# A nanobody against an EfeO-type cupredoxin-like domain

The starting design is a 116-residue nanobody that sits across strands and loops of its target, an EfeO-type cupredoxin-like domain-containing protein from Pseudomonadota.

Target sequence: MRWLLAAVLLAWSAAAAADMPTFTLTFKPDGTFEPARLEVPAGRFKIELINESNEPVEFESLPLRKEKVLGPGVKSFVVITISRPGEYPFFDDFHQQVRGTLVVKPE

Starting nanobody: QLQLVESGGGLVQAGGSLRLSCTASGSTYMWGWFRQGPGKEREFVAVIFVSGGSTYYVDSVKGRFTISRDNAKNTLYLQMNSLKSEDTAVYYCAAVADSDPGRRYWGKGTRVTVSS

Structure prediction before any mutation:
Amino acid sequence: MRWLLAAVLLAWSAAAAADMPTFTLTFKPDGTFEPARLEVPAGRFKIELINESNEPVEFESLPLRKEKVLGPGVKSFVVITISRPGEYPFFDDFHQQVRGTLVVKPE
Amino acid sequence: QLQLVESGGGLVQAGGSLRLSCTASGSTYMWGWFRQGPGKEREFVAVIFVSGGSTYYVDSVKGRFTISRDNAKNTLYLQMNSLKSEDTAVYYCAAVADSDPGRRYWGKGTRVTVSS
């Protein structure tokens, strides 16, 4: 690893700069979210969004006030900050029966 | 701040035709139509991606509705043919601005009533 010689000092700096929890949510060609229940810690985190379908899709959560539209085959992301544990629904407004749940755990 | 203004709604008999228009105040990346029928949730109708011109439709309108745009007028159209009573709804123009490709902006809607 290119950073091994500076591991003590640069590892601390690099780890601090890169340490946002990251999760993946995929829109499948069969019209489902994978996973349908996504478990995350309370705090600040990133969800990587992958549209594997040939249609437009959307990650939309009304209680989180977050939305992101993805064209066919596009990858993107959202960053969410949420302190209150609980279950937060999300859906694809282009296919409104396609729904999932963001399960926010206590830190 | 993208503004969208719909027009062209009205009362039409089943089997008839109607063309909706939507004028935008700025550049769009994706542009389309949603509708909300009486007592129903809002549903997707049609969308066009500005780059490449790809179009997508909900199955219930395929072959009857055509989405198009006029770049010179910055206007989106929905040509609705062979209208059915189940097409009765408020039709909303929706767009994603070039400057923020994940966020949708909405018009106030235009009412379409299809009488049998």

Numbering runs sequentially along each chain, without an antibody scheme. The binder's Phe34 and Phe44 lie against the target's Phe94, its Met30 and Val96 against Val69, and its Phe49 and Tyr56 against Pro56 and Pro72. Its Glu41 pairs with the target's Arg99, while its Arg42 and Arg104 meet acidic side chains. Every structure and outcome here is computed, with no experiment to confirm it.

## Round 1: R104F

The binder's Arg104, in CDR3, forms salt bridges with the target's Glu58, Glu60, Glu67 and Asp93 and rests on Val69. Is R104F predicted to bind more strongly than the starting design, our running best? No, more weakly. The variant cannot be placed reliably, probably because phenylalanine offers this acidic cluster no countercharge.

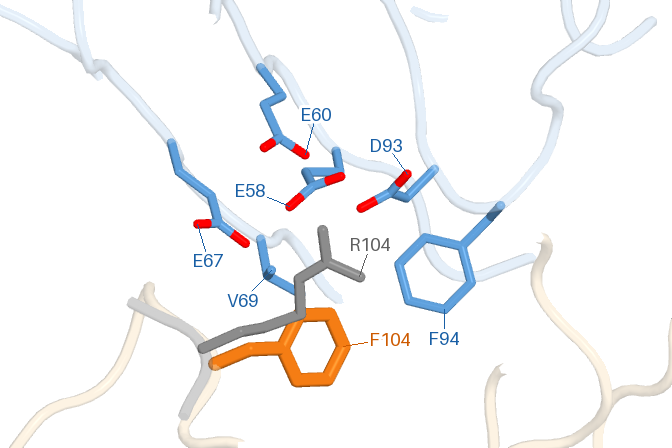
R104F, with the old side chain gray, the new one orange, and target residues including Glu58, Glu60, Glu67 and Asp93 blue. Here and below, any dashes link polar atoms that lie close in one sampled model; the discussion ignores those that don't recur across predictions.

## Round 2: V47N+R103S

The binder's Val47 grazes the target's Pro56, and its Arg103 grazes Glu67. Would you class the predicted effect of V47N+R103S on affinity as enhancing, neutral or detrimental? Strongly detrimental, with no dependable binding geometry. Such light contacts do not explain the loss, and either substitution could be responsible.

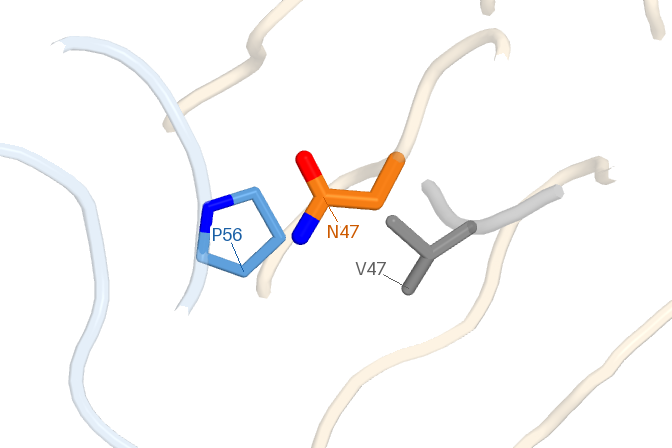
V47N beside the target's Pro56.

## Round 3: Y56I+G102L

The binder's Tyr56 lies on the target loop residues Glu55, Pro56 and Pro72, while its Gly102 skims the strand from Glu67 to Val69. Is Y56I+G102L bad news for predicted binding? Yes, very bad news, and the nanobody's placement becomes uncertain. Losing the ring or crowding the strand might each contribute.

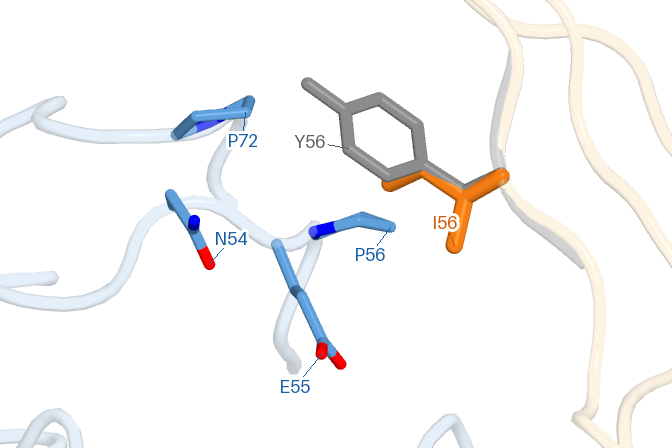
Y56I overlaid on the earlier pose, near the target's Glu55, Pro56 and Pro72.

## Round 4: G102R

The binder's Gly102 only brushes the target's Glu67, Lys68 and Val69. Could G102R give a tighter hold? No, the modelled hold stays similar, and glycine is kept. Arginine merely grazes Glu67, while the binder's Val47 gains contact with the target's Phe94. A long side chain apparently fits here but adds little.

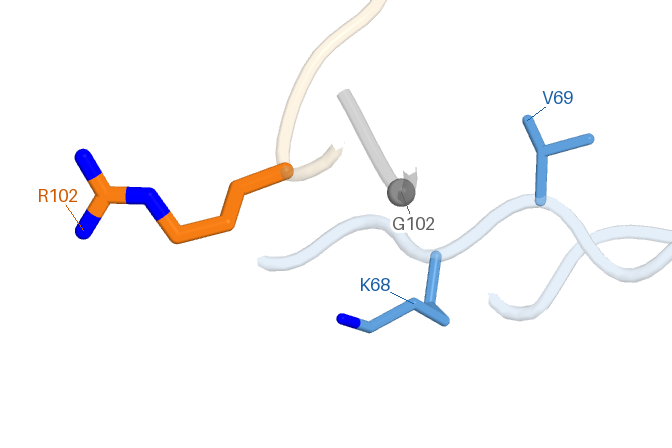
G102R beside the target's Lys68 and Val69.

## Round 5: R104G

R104G removes the binder side chain that reaches the target's acidic cluster. Is predicted binding preserved? No, it is greatly reduced, and no trustworthy arrangement emerges. Glycine supplies neither charge nor side-chain packing, and it may also loosen the loop.

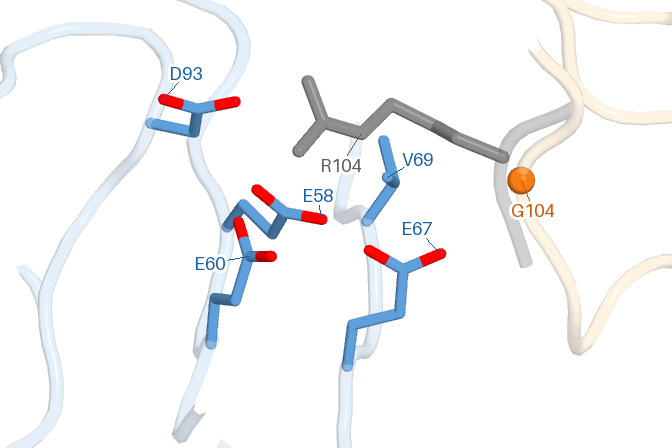
R104G overlaid on the earlier pose, with the target's Glu58, Glu60, Glu67 and Asp93.

## Round 6: R103H+R104Y

The binder's Arg103 lightly touches the target's Glu67, next to the salt bridges of Arg104. Does R103H+R104Y make the modelled association less stable? Yes, far less stable, leaving the geometry unresolved. Lost positive charge is a plausible cause, though this pair cannot tell us each position's share.

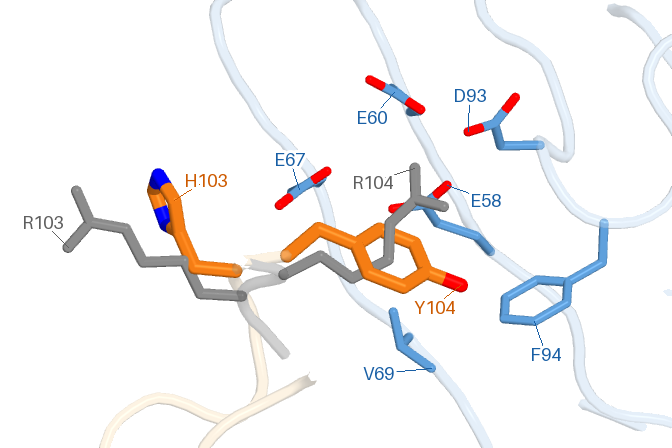
R103H+R104Y overlaid on the earlier pose, near the target's Glu58, Glu60, Glu67 and Asp93.

## Round 7: V96I+G102L

The binder's Val96 rests on the target's Val69, which its Gly102 also brushes. Is V96I+G102L predicted to be a stronger binder than the running best? No, a weaker one, without a reliable placement. Both substitutions add bulk near the same strand, so crowding is possible, although arginine alone is tolerated at 102.

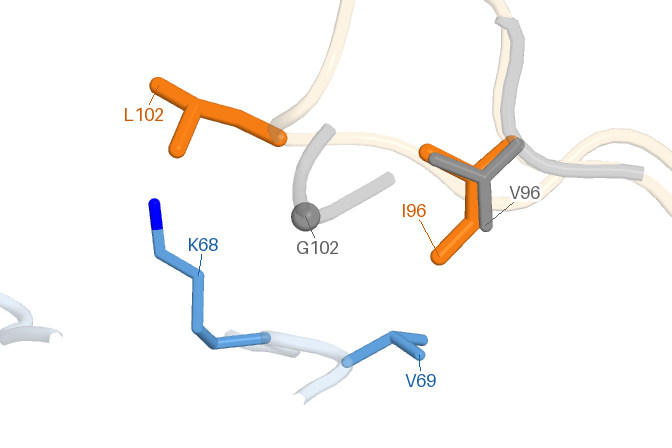
V96I+G102L overlaid on the earlier pose, beside the target's Lys68 and Val69.

## Round 8: R104S

R104S puts a small hydroxyl group where the binder's arginine meets the target's carboxylates. Is the expected effect on affinity enhancing, neutral or detrimental? Severely detrimental. No convincing complex is predicted, presumably because serine, though polar, is short and uncharged.

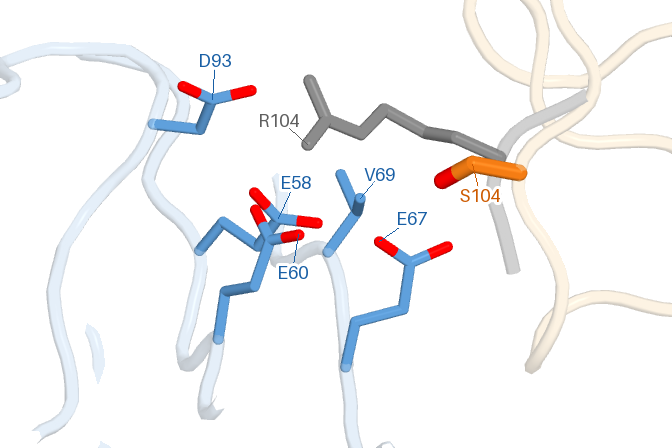
R104S overlaid on the earlier pose, facing the target's Glu58, Glu60, Glu67 and Asp93.

## Round 9: G102P

Return to the binder's Gly102, in light contact with the target's Glu67 to Val69. May I ask whether G102P is bad news for modelled binding? Yes, very bad, and the docking becomes uncertain. Proline restricts the backbone and removes its amide hydrogen, which could explain why it fares so differently from arginine.

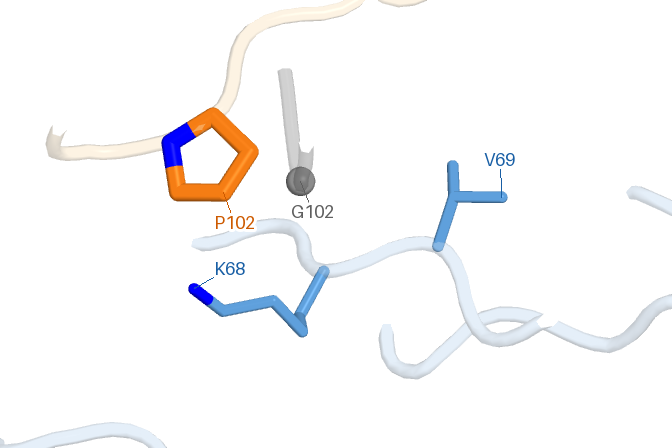
G102P overlaid on the earlier pose, next to the target's Lys68 and Val69.

## Round 10: R104N

R104N offers an amide in place of the binder's salt bridges to the acidic cluster. Could it tighten the hold? No, the predicted hold is far looser, with no settled orientation. Hydrogen-bonding ability seems a poor replacement for reach and charge.

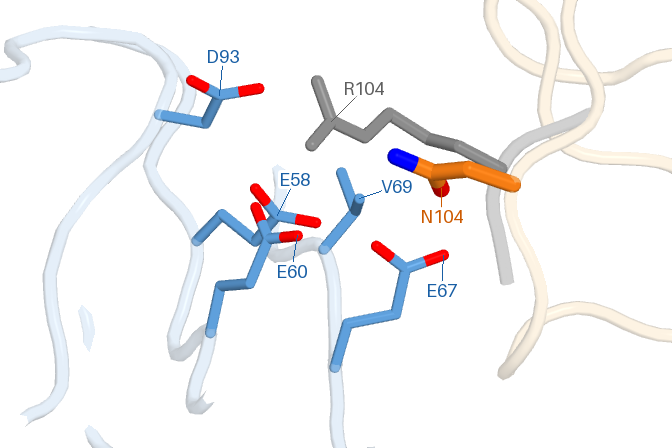
R104N overlaid on the earlier pose, with the target's Glu58, Glu60, Glu67 and Asp93.

## Round 11: R104K

Besides its salt bridges, the binder's Arg104 makes a backbone hydrogen bond with the target's Glu67. Is predicted binding preserved with R104K? Preserved and improved, making this the running best.

Lysine keeps the bridges to Glu58, Glu60, Glu67 and Asp93, though the hydrogen bond goes. Elsewhere, the binder's Val47 meets the target's Phe94, and its Met30 leaves Val69. Lysine's compact charged tip may fit among the carboxylates better than arginine's broad, flat one.

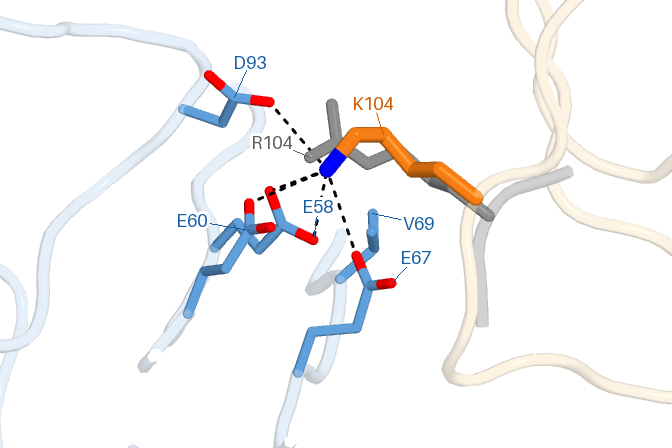
R104K among the target's Glu58, Glu60, Glu67, Val69 and Asp93.

## Round 12: Y56L

With Lys104 carried forward, the binder's Tyr56 still covers the target's Glu55, Pro56 and Pro72. Does Y56L make the association less stable? Yes, in the prediction it does. Leucine retains only Glu55, and contacts shift elsewhere, with the binder's Met30 reaching Pro56 and its Phe34 leaving Phe94. Aromatic rings stack well on prolines, which is probably what leucine misses.

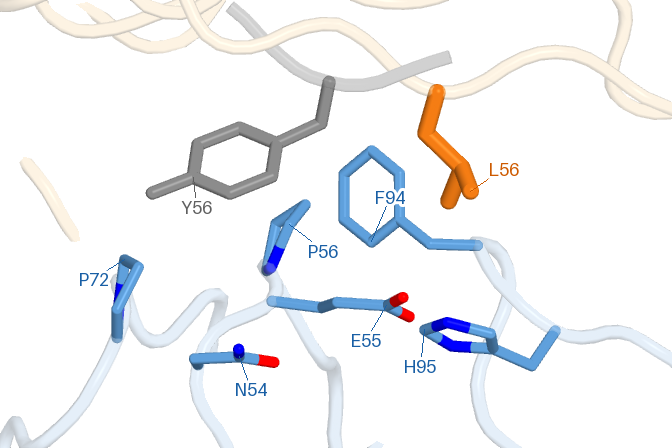
Y56L with the target's Glu55, Pro56, Pro72 and Phe94.

## Round 13: Y56H

Y56H puts a smaller ring where the binder's tyrosine meets those same target loops. Is it predicted to bind more strongly than the running best? No, about equally, so tyrosine stays. Histidine touches only the target's Pro56, which the binder's Val47 now also contacts. A flat ring against that proline may be enough.

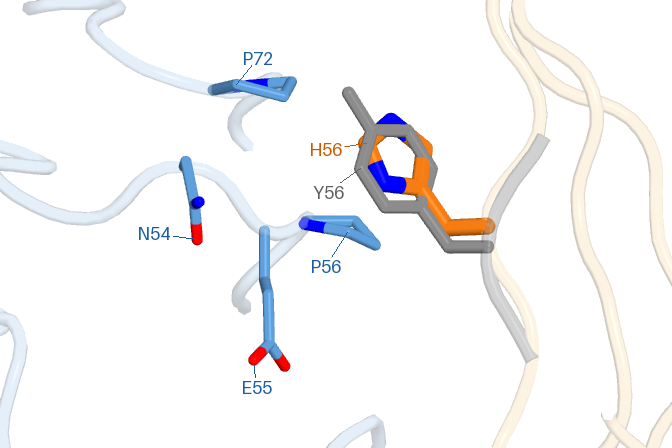
Y56H near the target's Asn54, Glu55, Pro56 and Pro72.

## Round 14: K104Y

The binder's Lys104 bridges the target's acidic cluster and leans on Val69. How would you classify the effect of K104Y on computed affinity? Heavily detrimental, with no credible placement. Tyrosine now appears without the accompanying substitution of round 6 and is harmful by itself, most likely through lost charge.

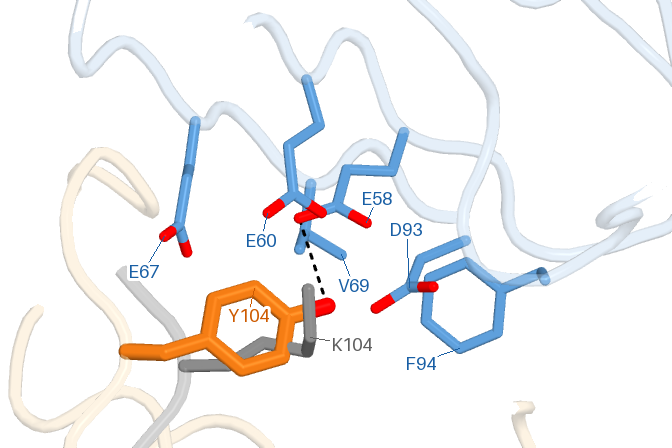
K104Y with the target's Glu58, Glu60, Glu67, Asp93 and Phe94.

## Round 15: P101D+R103K

The binder's Pro101 just reaches the target's Val69, and its Arg103 just reaches Glu67. Is P101D+R103K bad news for predicted binding? No, it is good news, and both substitutions join the running best.

Lys103 settles against Glu67, while Asp101 only brushes Glu67 and Lys68. The binder's Gly102, between them, gains a backbone-to-backbone hydrogen bond with Val69. Removing proline may let the loop align with the target strand, but neither substitution can be credited alone.

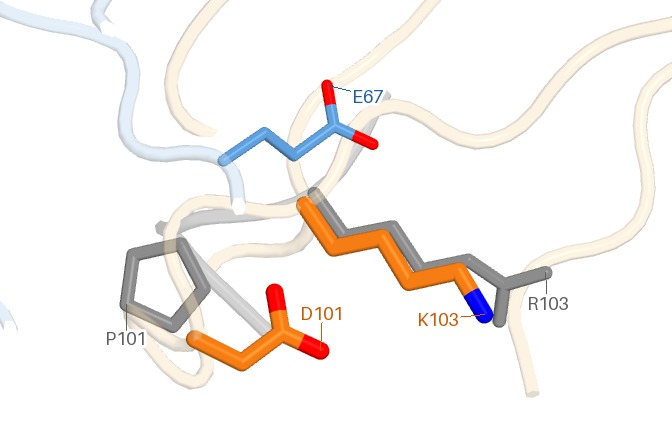
P101D+R103K beside the target's Glu67.

## Round 16: F49I

The binder's Phe49, in CDR2, now lies against the target's Pro56 and Gly71. Could F49I give a tighter hold? Yes, the modelled hold is tighter, and this becomes the running best.

Isoleucine only grazes Pro72. The binder's Met30 also leaves the target's Phe94, and its Arg42 loses a salt bridge with Asp93. These contacts do not explain the gain, although a smaller side chain might let neighbouring residues seat better.

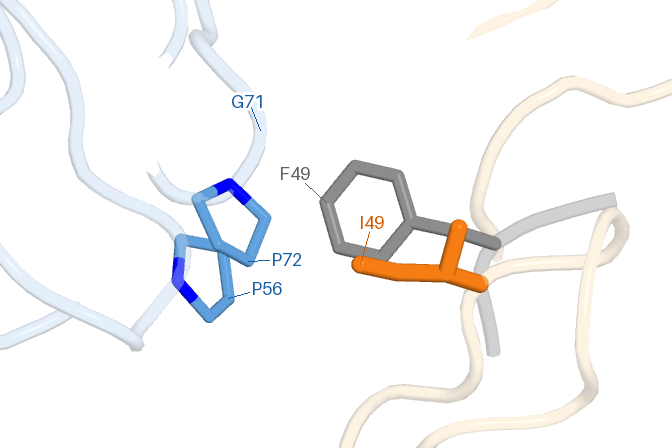
F49I near the target's Pro56, Gly71 and Pro72.

## Round 17: Y56W+K103D

The binder's Tyr56 now covers the target's Asn54, Glu55, Pro56 and Pro72 and hydrogen-bonds to the Asn54 backbone, while its Lys103 rests on Glu67. Is predicted binding preserved with Y56W+K103D? No, it is reduced. Tryptophan keeps tyrosine's contacts, but Asp103 brings negative charge close to Glu67. Repulsion is the likelier cause, though tryptophan is not tested alone.

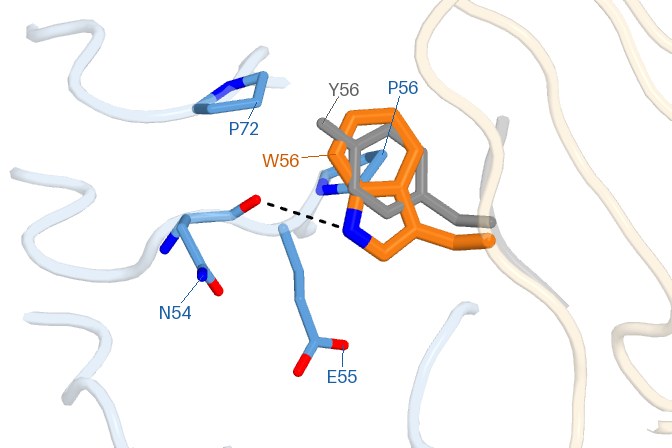
Y56W against the target's Asn54, Glu55, Pro56 and Pro72.

## Round 18: V47I+K104W

The binder's Val47 contacts the target's Phe94, and its Lys104 engages the acidic cluster and Val69. Does V47I+K104W destabilise the modelled association? Yes, greatly, and the nanobody has no well-defined position. This fits the other uncharged replacements at 104, although isoleucine at 47 may contribute.

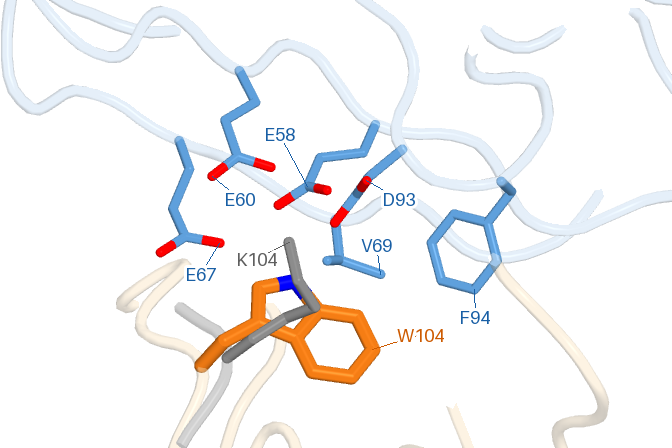
K104W overlaid on the earlier pose, with the target's Glu58, Glu60, Glu67 and Asp93.

## The best design

The best of the series is the round 16 design, F49I+P101D+R103K+R104K. It ranks far above the start, and its interface is predicted with confidence.

Final sequence: QLQLVESGGGLVQAGGSLRLSCTASGSTYMWGWFRQGPGKEREFVAVIIVSGGSTYYVDSVKGRFTISRDNAKNTLYLQMNSLKSEDTAVYYCAAVADSDDGKKYWGKGTRVTVSS

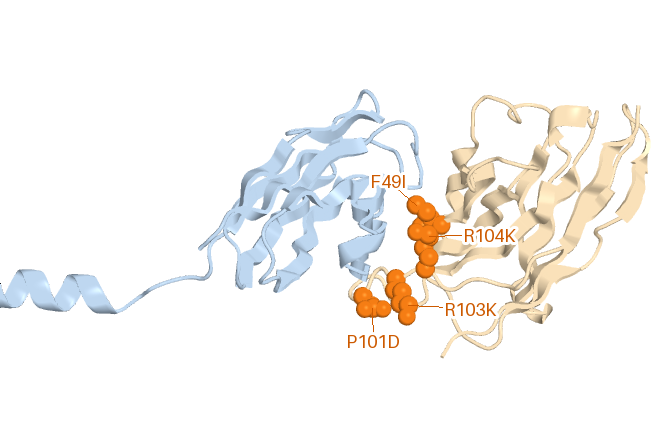
The whole final complex, with the target pale blue, the binder pale orange, and side chains that differ from the start as orange spheres.

## What does this target want from a binder?

Above all, the predictions favor a long, positive side chain at binder position 104, facing the target's Glu58, Glu60, Glu67 and Asp93. Lysine does better than arginine, and every variant with an uncharged residue there does worse.

Along the target strand from Glu67 to Val69, they favor the binder's Asp101 and Lys103 as a pair, with Gly102 making a backbone hydrogen bond between them. Proline at 102 is best avoided. Leucine at 102 and aspartate at 103 are suspect, though seen only in combinations.

Over the target's Pro56 and Pro72, they favor an aromatic ring at binder position 56, either tyrosine or histidine, over leucine. Nearby at 49, however, isoleucine outranks phenylalanine despite touching less.

The remaining support in the final model is largely hydrophobic: the binder's Met30 and Val96 on the target's Val69, and its Phe44 and Val47 on Phe94, with a salt bridge from its Glu41 to Arg99. The favored design keeps that packing around a positive charge that reaches the acidic cluster.